Mutating a nanobody against a gamma-glutamylcyclotransferase AIG2-like domain-containing protein

The nanobody covers a mostly helical patch on its target, a gamma-glutamylcyclotransferase AIG2-like domain-containing protein. The patch joins two separate stretches of the chain, where leucines and a methionine lie among polar side chains and loop histidines. All structures and effects described here are computed predictions, plausible but untested by experiment.

Target sequence, possibly one domain of the protein: MSKTIVAVYGTLLSGLHNHTLLEMHPDEVKFLGKGLADFYAIMYSAGGFPILSFVEPEYRPVVELYEVGEKTLKLLDQLEGYPGWYDRQERNFIGQTGEKIRAFIYFQNHAQDLDVVPLGDWRKYREGGNR

Starting nanobody sequence: QVQLVESGGALVQPGGSLRLSCAASGFTSSNYVIRWYRQAPGKEREWVAGMFIGSNIKSYEDSVKGRFTISRDDARNTVYLQMNSLKPEDTAVYYCNVFDGANYWGQGTQVTVSS

This is the structural model for those sequences.
């Protein structure tokens, strides 16, 4: 079966509240490591979750990379409301050893008037007590 | 600690129905998935169905899709597996599993589909 790589940056990050969805089909998922976007975007805080936008980009998003199967991708699409609420695009990422990795990332370009998450790093933003 | 107790297993005729229950207690996290597995004699344990509690997202193994339905009663903190149109090949011990970063297993409930 074909495998897809997904970059996650918000509530699906390891240890955060949606992460276990990635393990619904545990034989379909492989953690590939932390990553950094090889592109610029902007991350907003919507309270308990971030929104990634390509409009007025500022930072390179900090992500985790997962190889997932088709069943798991369908569940992620359901969680994110793709295609209605969020869209997804395939983009380049840099892995922990400098390797280039193509992965899908979810985004929504309509967010406005929200706080910006510094450095595109949701985990660090949350650890700082920000919401 | 997390405790899982399955119930509802029984002997049933082909074409019949059963409802399995998984009563869960001791959760301190809202970040988890509940899965049903089954194991027939001499076979490896196989995944059957799962439910992500946070968003009520469900998934099924292909051979049970359309026949089995996973659901939850929030008031009783209990997850159900409704099994319809049962076949002899559904005979197995059914296990409830919770994954919250670690795996927790129940002791299982026997389902036997036989004339």
């Amino acid at each position: 079966m074909s495998k897809t790589i997904v970059a996650v940056y918000g509530t699906l990050l390891s240890g955060l509240h949606n992460h276990t969805l990635l393990e619904m089909h545990p034989d379909e998922v492989k953690f590939l490591g932390k990553g950094l976007a090889d592109f610029y975007a902007i991350m907003y805080s919507a309270g308990g979750f971030p929104i990634l936008s390509f409009v007025e980009p500022e930072y390179r998003p900090v992500v985790e990379l997962y190889e997932v199967g088709e069943k798991t991708l369908k569940l992620l699409d359901q969680l994110e409301g793709y295609p209605g609420w969020y869209d997804r695009q395939e983009r380049n990422f840099i892995g922990q050893t400098g390797e280039k990795i193509r992965a899908f990332i979810y985004f929504q370009n309509h967010a406005q008037d929200l706080d910006v998450v510094p450095l595109g790093d949701w985990r660090k933003y949350r650890e700082g007590g920000n919401r | 600690q997390v405790q899982l107790v399955e119930s509802g297993g029984a002997l049933v005729q082909p074409g019949g129905s059963l409802r399995l229950s998984c009563a869960a207690s001791g959760f301190t996290s809202s970040n988890y998935v509940i899965r049903w597995y089954r194991q027939a004699p001499g076979k490896e344990r196989e995944w059957v169905a799962g439910m992500f509690i946070g968003s009520n997202i469900k998934s099924y193994e292909d051979s049970v899709k359309g026949r089995f339905t996973i659901s939850r009663d929030d008031a009783r903190n209990t997850v159900y597996l409704q099994m319809n149109s049962l076949k002899p090949e559904d005979t197995a011990v059914y296990y409830c599993n919770v994954f919250d970063g670690a795996n927790y297993w129940g002791q299982g409930t026997q389902v036997t589909v036989s004339s």

Residues are numbered sequentially along each chain, with no antibody numbering scheme. At the outset, the binder's CDR1 meets target H17, E23 and M24, and framework W47 lies against target M24 and H25. CDR2 covers target N18, L21, H25, L75, Q78 and L79, while CDR3 rests on target T20 and E23. Each design is made from and compared with the template, the best sequence so far.

1. The first design combines D100E and G101A in CDR3, where both original residues only graze target T20. Predicted binding is greatly reduced, and the template is kept. The model finds no reliable placement for this nanobody, so there are no new contacts to read. Such marginal original contacts do not explain the loss. The loop may depend on glycine's backbone freedom or aspartate's short reach, but the two effects cannot be separated.

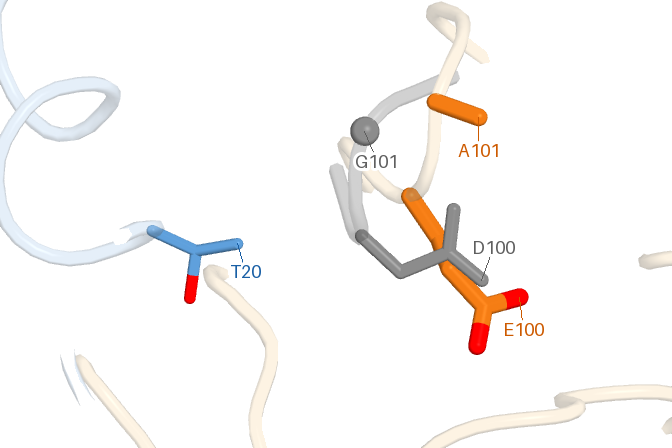
Binder mutations D100E and G101A beside target T20, with old side chains in gray, new ones in orange and target residues in blue. Each close-up shows one of several predicted models, with close polar atoms joined by dashes; the discussion ignores those that don't recur across predictions.

2. G50S, F52H and I57L all fall in CDR2. Binder G50 brushes target M24, F52 lies against target N18 and L21, and I57 sits among target L21, L75, Q78 and L79. The modelled interaction gets weaker, so none is kept. The bound position becomes uncertain. Serine adds bulk, histidine makes the ring smaller and more polar, and leucine branches at a different point from isoleucine. Any of these could disturb the fit over the target's leucines.

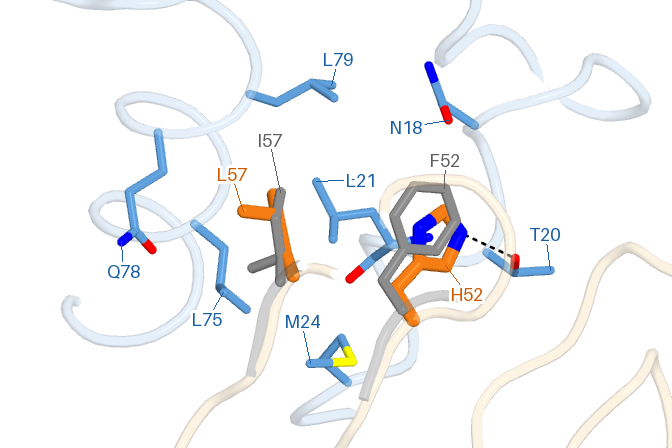
Binder mutations F52H and I57L with target N18, T20, L21, M24, L75, Q78 and L79.

3. N31H changes a CDR1 asparagine that rests against target H17. Predicted binding is improved, and this design becomes the template. Binder H31 touches the same target histidine. Since the partner is unchanged, the likely benefit is a better fit: a flat imidazole offers a neighbouring ring more surface than a small amide does, while remaining polar.

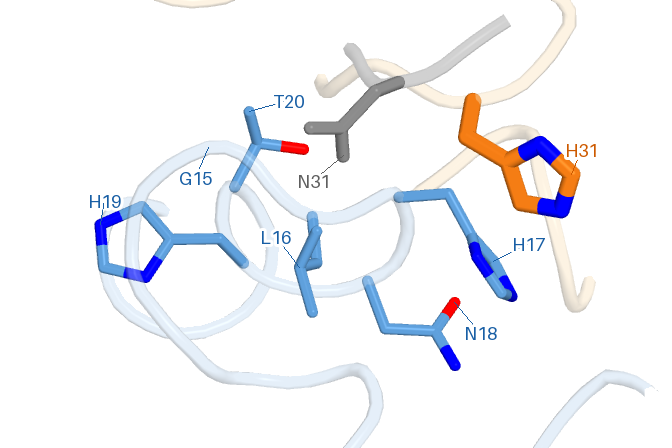
Binder mutation N31H beside the target stretch from G15 to T20, including H17.

4. R35H in CDR1 is paired with F99Q in CDR3. Binder R35 hydrogen bonds to the backbone of target E23, and F99 lies against target T20 and E23. The pair is expected to reduce affinity sharply and is dropped. No dependable complex emerges. Histidine lacks arginine's reach and steady positive charge, and glutamine removes an aromatic face. Both residues serving target E23 change together, so either mutation could be responsible.

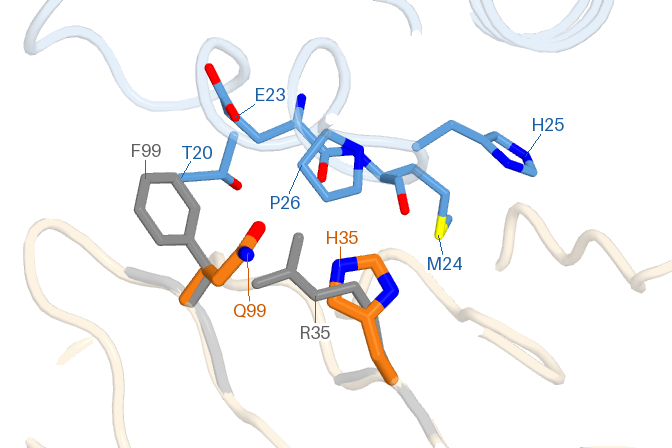
Binder mutations F99Q and R35H, laid onto the template's pose, with target T20, E23, M24, H25 and P26.

5. This design carries Y32F, R35L and F52V. Binder Y32 has only glancing contact with target T20, R35 bonds to the target E23 backbone, and F52 covers target N18 and L21. The modelled interaction gets much weaker, and the template stays. The model cannot settle on a binding position. A leucine side chain cannot donate arginine's hydrogen bond, valine fills less space than phenylalanine, and position 32 loses a hydroxyl. The loss of R35 is shared with design 4, which makes it a suspect without isolating it.

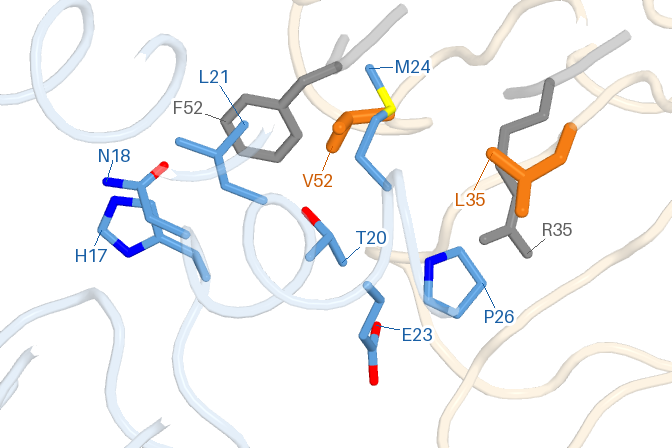
Binder mutations F52V and R35L with target H17, N18, T20, L21, E23, M24 and P26.

6. H31G and V33A alter CDR1, where binder H31 meets target H17 and V33 sits against target T20 and M24. Predicted binding is strongly reduced, so both are discarded. The nanobody no longer has a well-defined place on the target. Both mutations remove contacting atoms, probably leaving gaps, and glycine may also loosen the loop.

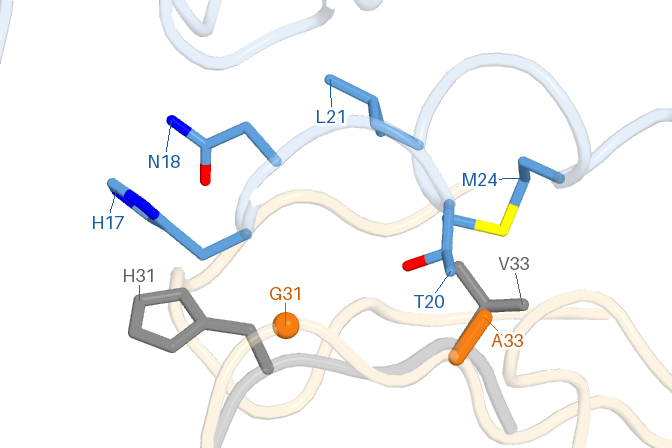
Binder mutations V33A and H31G, laid onto the template's pose, with target H17, N18, T20, L21 and M24.

7. S30R in CDR1 comes with F99Y and A102R in CDR3. Binder F99 rests on target T20 and E23, whereas S30 and A102 make no lasting contact. Together they are expected to enhance affinity, and all three enter the template. Y99 keeps the same partners, and neither arginine engages the target consistently. The contacts therefore leave the gain unexplained. Added positive charge, a shift in loop shape or the new hydroxyl might contribute.

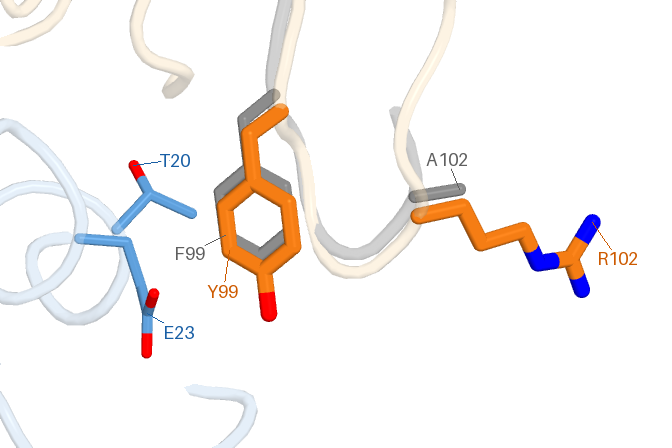
Binder mutations F99Y and A102R with target T20 and E23.

8. Y32N and G101S replace a CDR1 and a CDR3 residue that each just reach target T20. The modelled interaction weakens greatly, and neither is carried forward. The resulting complex is too uncertain to interpret. Like design 1, this one gives position 101 a side chain, and like design 5, it replaces Y32. These residues may support the shape of the binding loops, though neither has been changed alone.

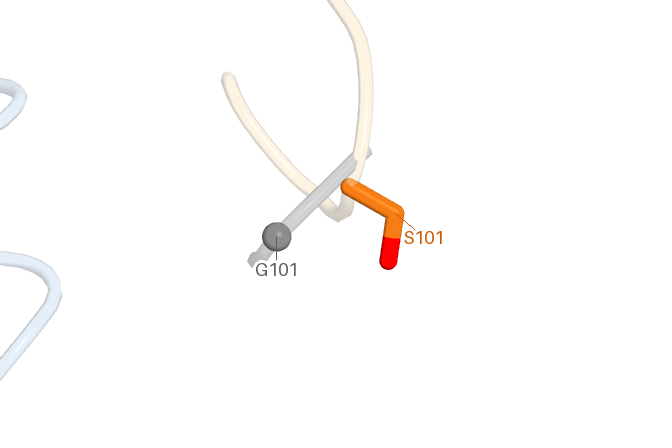
Binder mutation G101S, with no target residue close enough to be drawn.

9. F52Q is made alone, replacing the CDR2 ring that lies on target N18 and L21. Predicted binding is reduced, and the template retains F52. The glutamine still touches target L21 and forms hydrogen bonds to target T20 and the N18 backbone. Elsewhere, binder R35 loses a contact it had with target P26. In this background, the new bonds apparently do not repay the lost packing, perhaps because polar groups must shed water to form them.

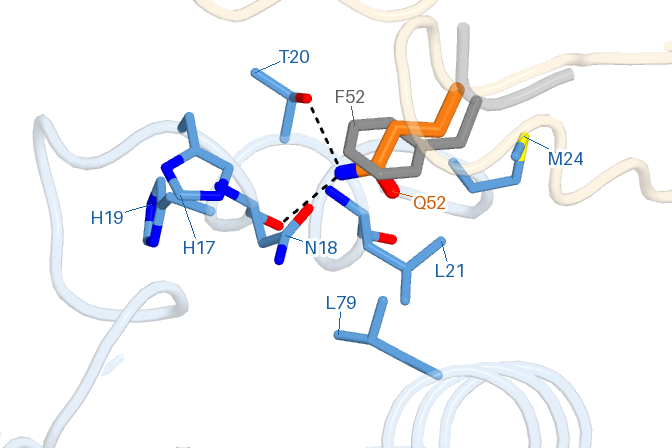
Binder mutation F52Q with target H17, N18, H19, T20, L21, M24 and L79.

10. V33L is combined with Y99S. Binder V33 contacts target T20 and M24, and Y99 contacts target T20 and E23. A large drop in affinity is expected, so the template stands. The model gives no trustworthy arrangement of the two proteins. Leucine may crowd a space suited to valine, while serine leaves most of the ring's space empty. Design 6 also replaces V33 and design 4 also removes the ring at 99, but each alongside another mutation.

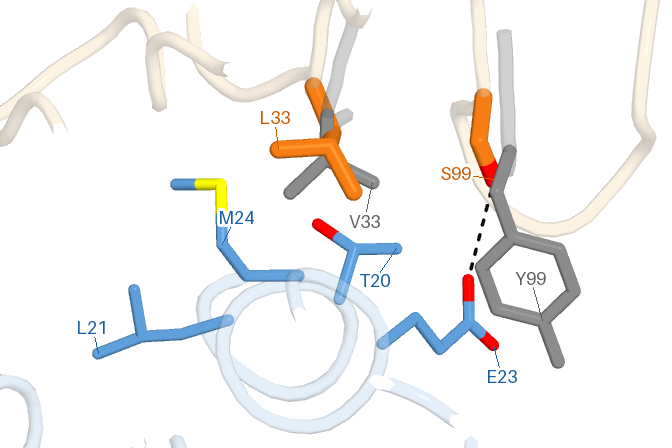
Binder mutations V33L and Y99S with target T20, L21, E23 and M24.

11. S29T in CDR1 joins F52Q, G54V and K58V in CDR2. Binder S29 and G54 have no persistent target contact, F52 lies on target N18 and L21, and K58 skims target L75. The modelled interaction gets stronger, and all four mutations pass into the template. Q52 bonds to the target N18 backbone and touches target L21. V54 lightly meets target H17 and N18, V58 lightly meets target M24 and L75, and T29 remains out of contact. Binder S59 gains contact with target M24, while Y99 loses target T20. Since F52Q alone is unfavorable in design 9, its companions probably supply the gain or create a setting that suits glutamine. The valines might stiffen CDR2 or add some nonpolar contact.

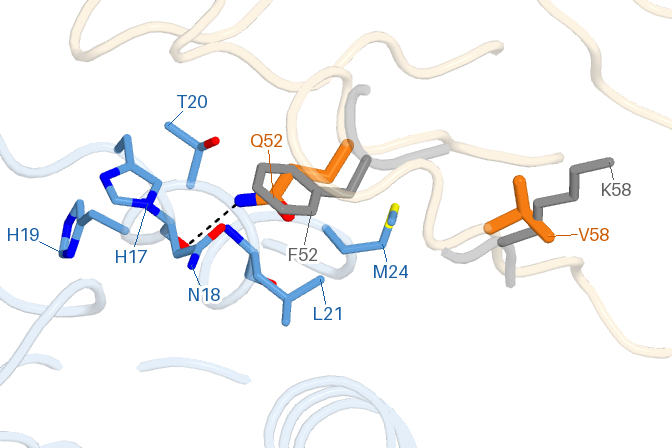
Binder mutations F52Q and K58V with target H17, N18, H19, T20, L21 and M24.

12. I34V and S59D come next. Binder I34 in CDR1 makes no steady contact, while S59 in CDR2 hydrogen bonds to target H25 and touches target M24, H25 and L75. Predicted binding is improved, giving a new template. D59 keeps the hydrogen bond and the contacts with target H25 and L75, but not M24, and V34 stays off the target. Binder Q52 trades its bond to the target N18 backbone for bonds to the H17 backbone and T20, and Y99 regains target T20. A carboxylate is a good partner for a histidine donor, which may explain the gain, although I34V could also help by subtly repositioning the loops.

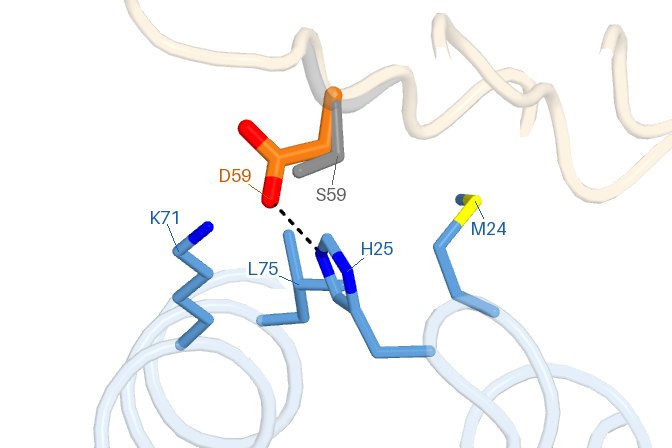
Binder mutation S59D with target M24, H25, K71 and L75.

13. D100Y alone replaces the CDR3 aspartate at the fringe of target T20. It is expected to reduce affinity and is not kept. The tyrosine finds no stable partner on the target. Binder V33 gains target E23, and Q52 shifts its backbone bond from target H17 to N18, but I57 loses target L75 and Y99 loses target T20. These scattered changes suggest that position 100 influences how the whole nanobody sits. A need for a short acidic residue would also fit design 1.

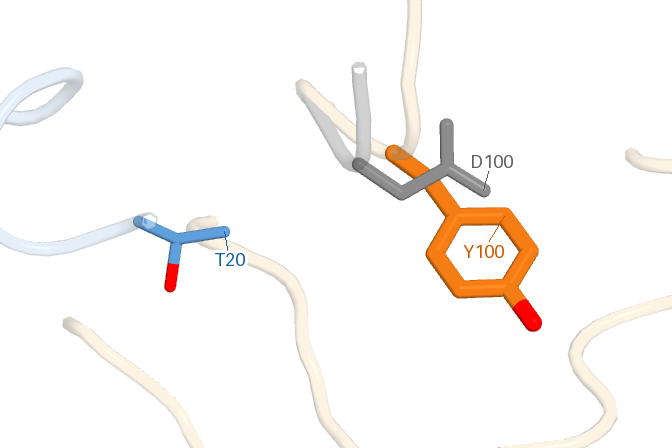
Binder mutation D100Y with target T20.

14. Y99F removes the hydroxyl from the CDR3 ring lying against target T20 and E23. Predicted binding is essentially unchanged, and Y99 stays in the template. Phenylalanine makes the same contacts, so the ring appears to be the useful part. This hints that the gain in design 7 involves one or both arginines, although the surrounding sequence now differs.

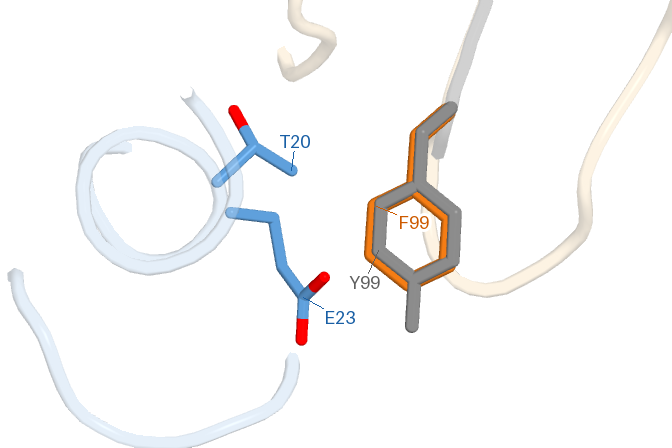
Binder mutation Y99F with target T20 and E23.

15. R35G, Q52Y and D100N are made together. In the template, binder R35 bonds to the backbone of target E23, forms a salt bridge with its side chain and touches target P26. Q52 bonds to the target H17 backbone and T20 and touches target L21, while D100 grazes target T20. The modelled interaction gets far weaker, and the template is retained. No convincing bound position is found. Glycine removes all of arginine's side-chain interactions, a plausible cause, but tyrosine also replaces a hydrogen-bonding amide and asparagine removes a charge.

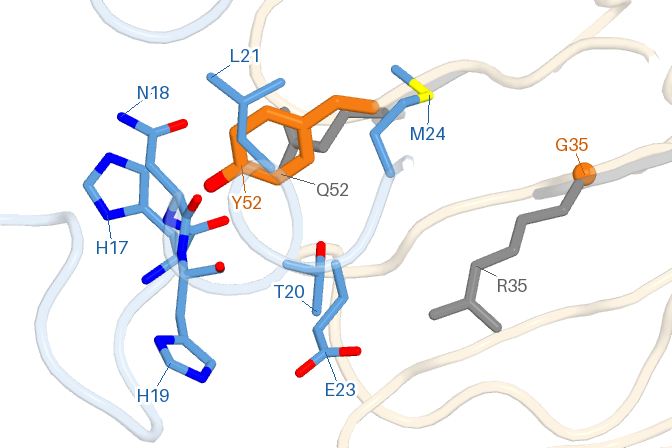
Binder mutations Q52Y and R35G, laid onto the template's pose, with target H17, N18, H19, T20, L21, E23 and M24.

The best overall is design 12, which carries S29T, S30R, N31H, I34V, F52Q, G54V, K58V, S59D, F99Y and A102R. Its predicted binding is greatly improved over the start, and its interface is modelled with confidence.

Final nanobody sequence: QVQLVESGGALVQPGGSLRLSCAASGFTTRHYVVRWYRQAPGKEREWVAGMQIVSNIVDYEDSVKGRFTISRDDARNTVYLQMNSLKPEDTAVYYCNVYDGRNYWGQGTQVTVSS

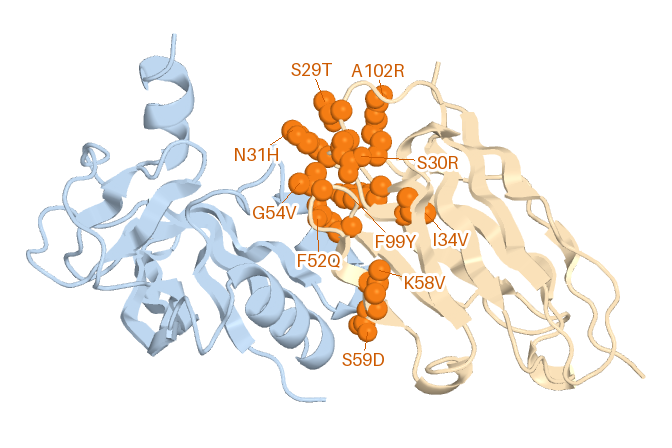
The whole final complex, with the target in pale blue, the binder in pale orange and side chains that differ from the start as orange spheres.

On this target, the predictions favor a binder with nonpolar side chains over the leucines and methionine and polar partners around them. Binder I57 covers target L21, L75, Q78 and L79, and compact V33 fits against target T20 and M24. Binder W47, never varied, lies on target M24 and H25 and bonds to the M24 backbone. Long, positive R35 engages both the backbone and the charge of target E23, while an aromatic ring at binder position 99, either tyrosine or phenylalanine, covers target T20 and E23.

For the target's histidines, the predictions favor binder H31 against H17, a gain shown by a single mutation, and binder D59 toward H25, seen only together with I34V. Binder Q52 supplies hydrogen bonds near target H17 and T20, but appears in improved designs only with T29, V54 and V58.

The predictions argue against F52Q on its own and against tyrosine at binder position 100. They also discourage replacing binder R35, resizing V33, removing the ring at 99 or altering Y32 and G101, though those warnings rest on combined mutations. Residues with little target contact still deserve care, as they may hold the binding loops in place.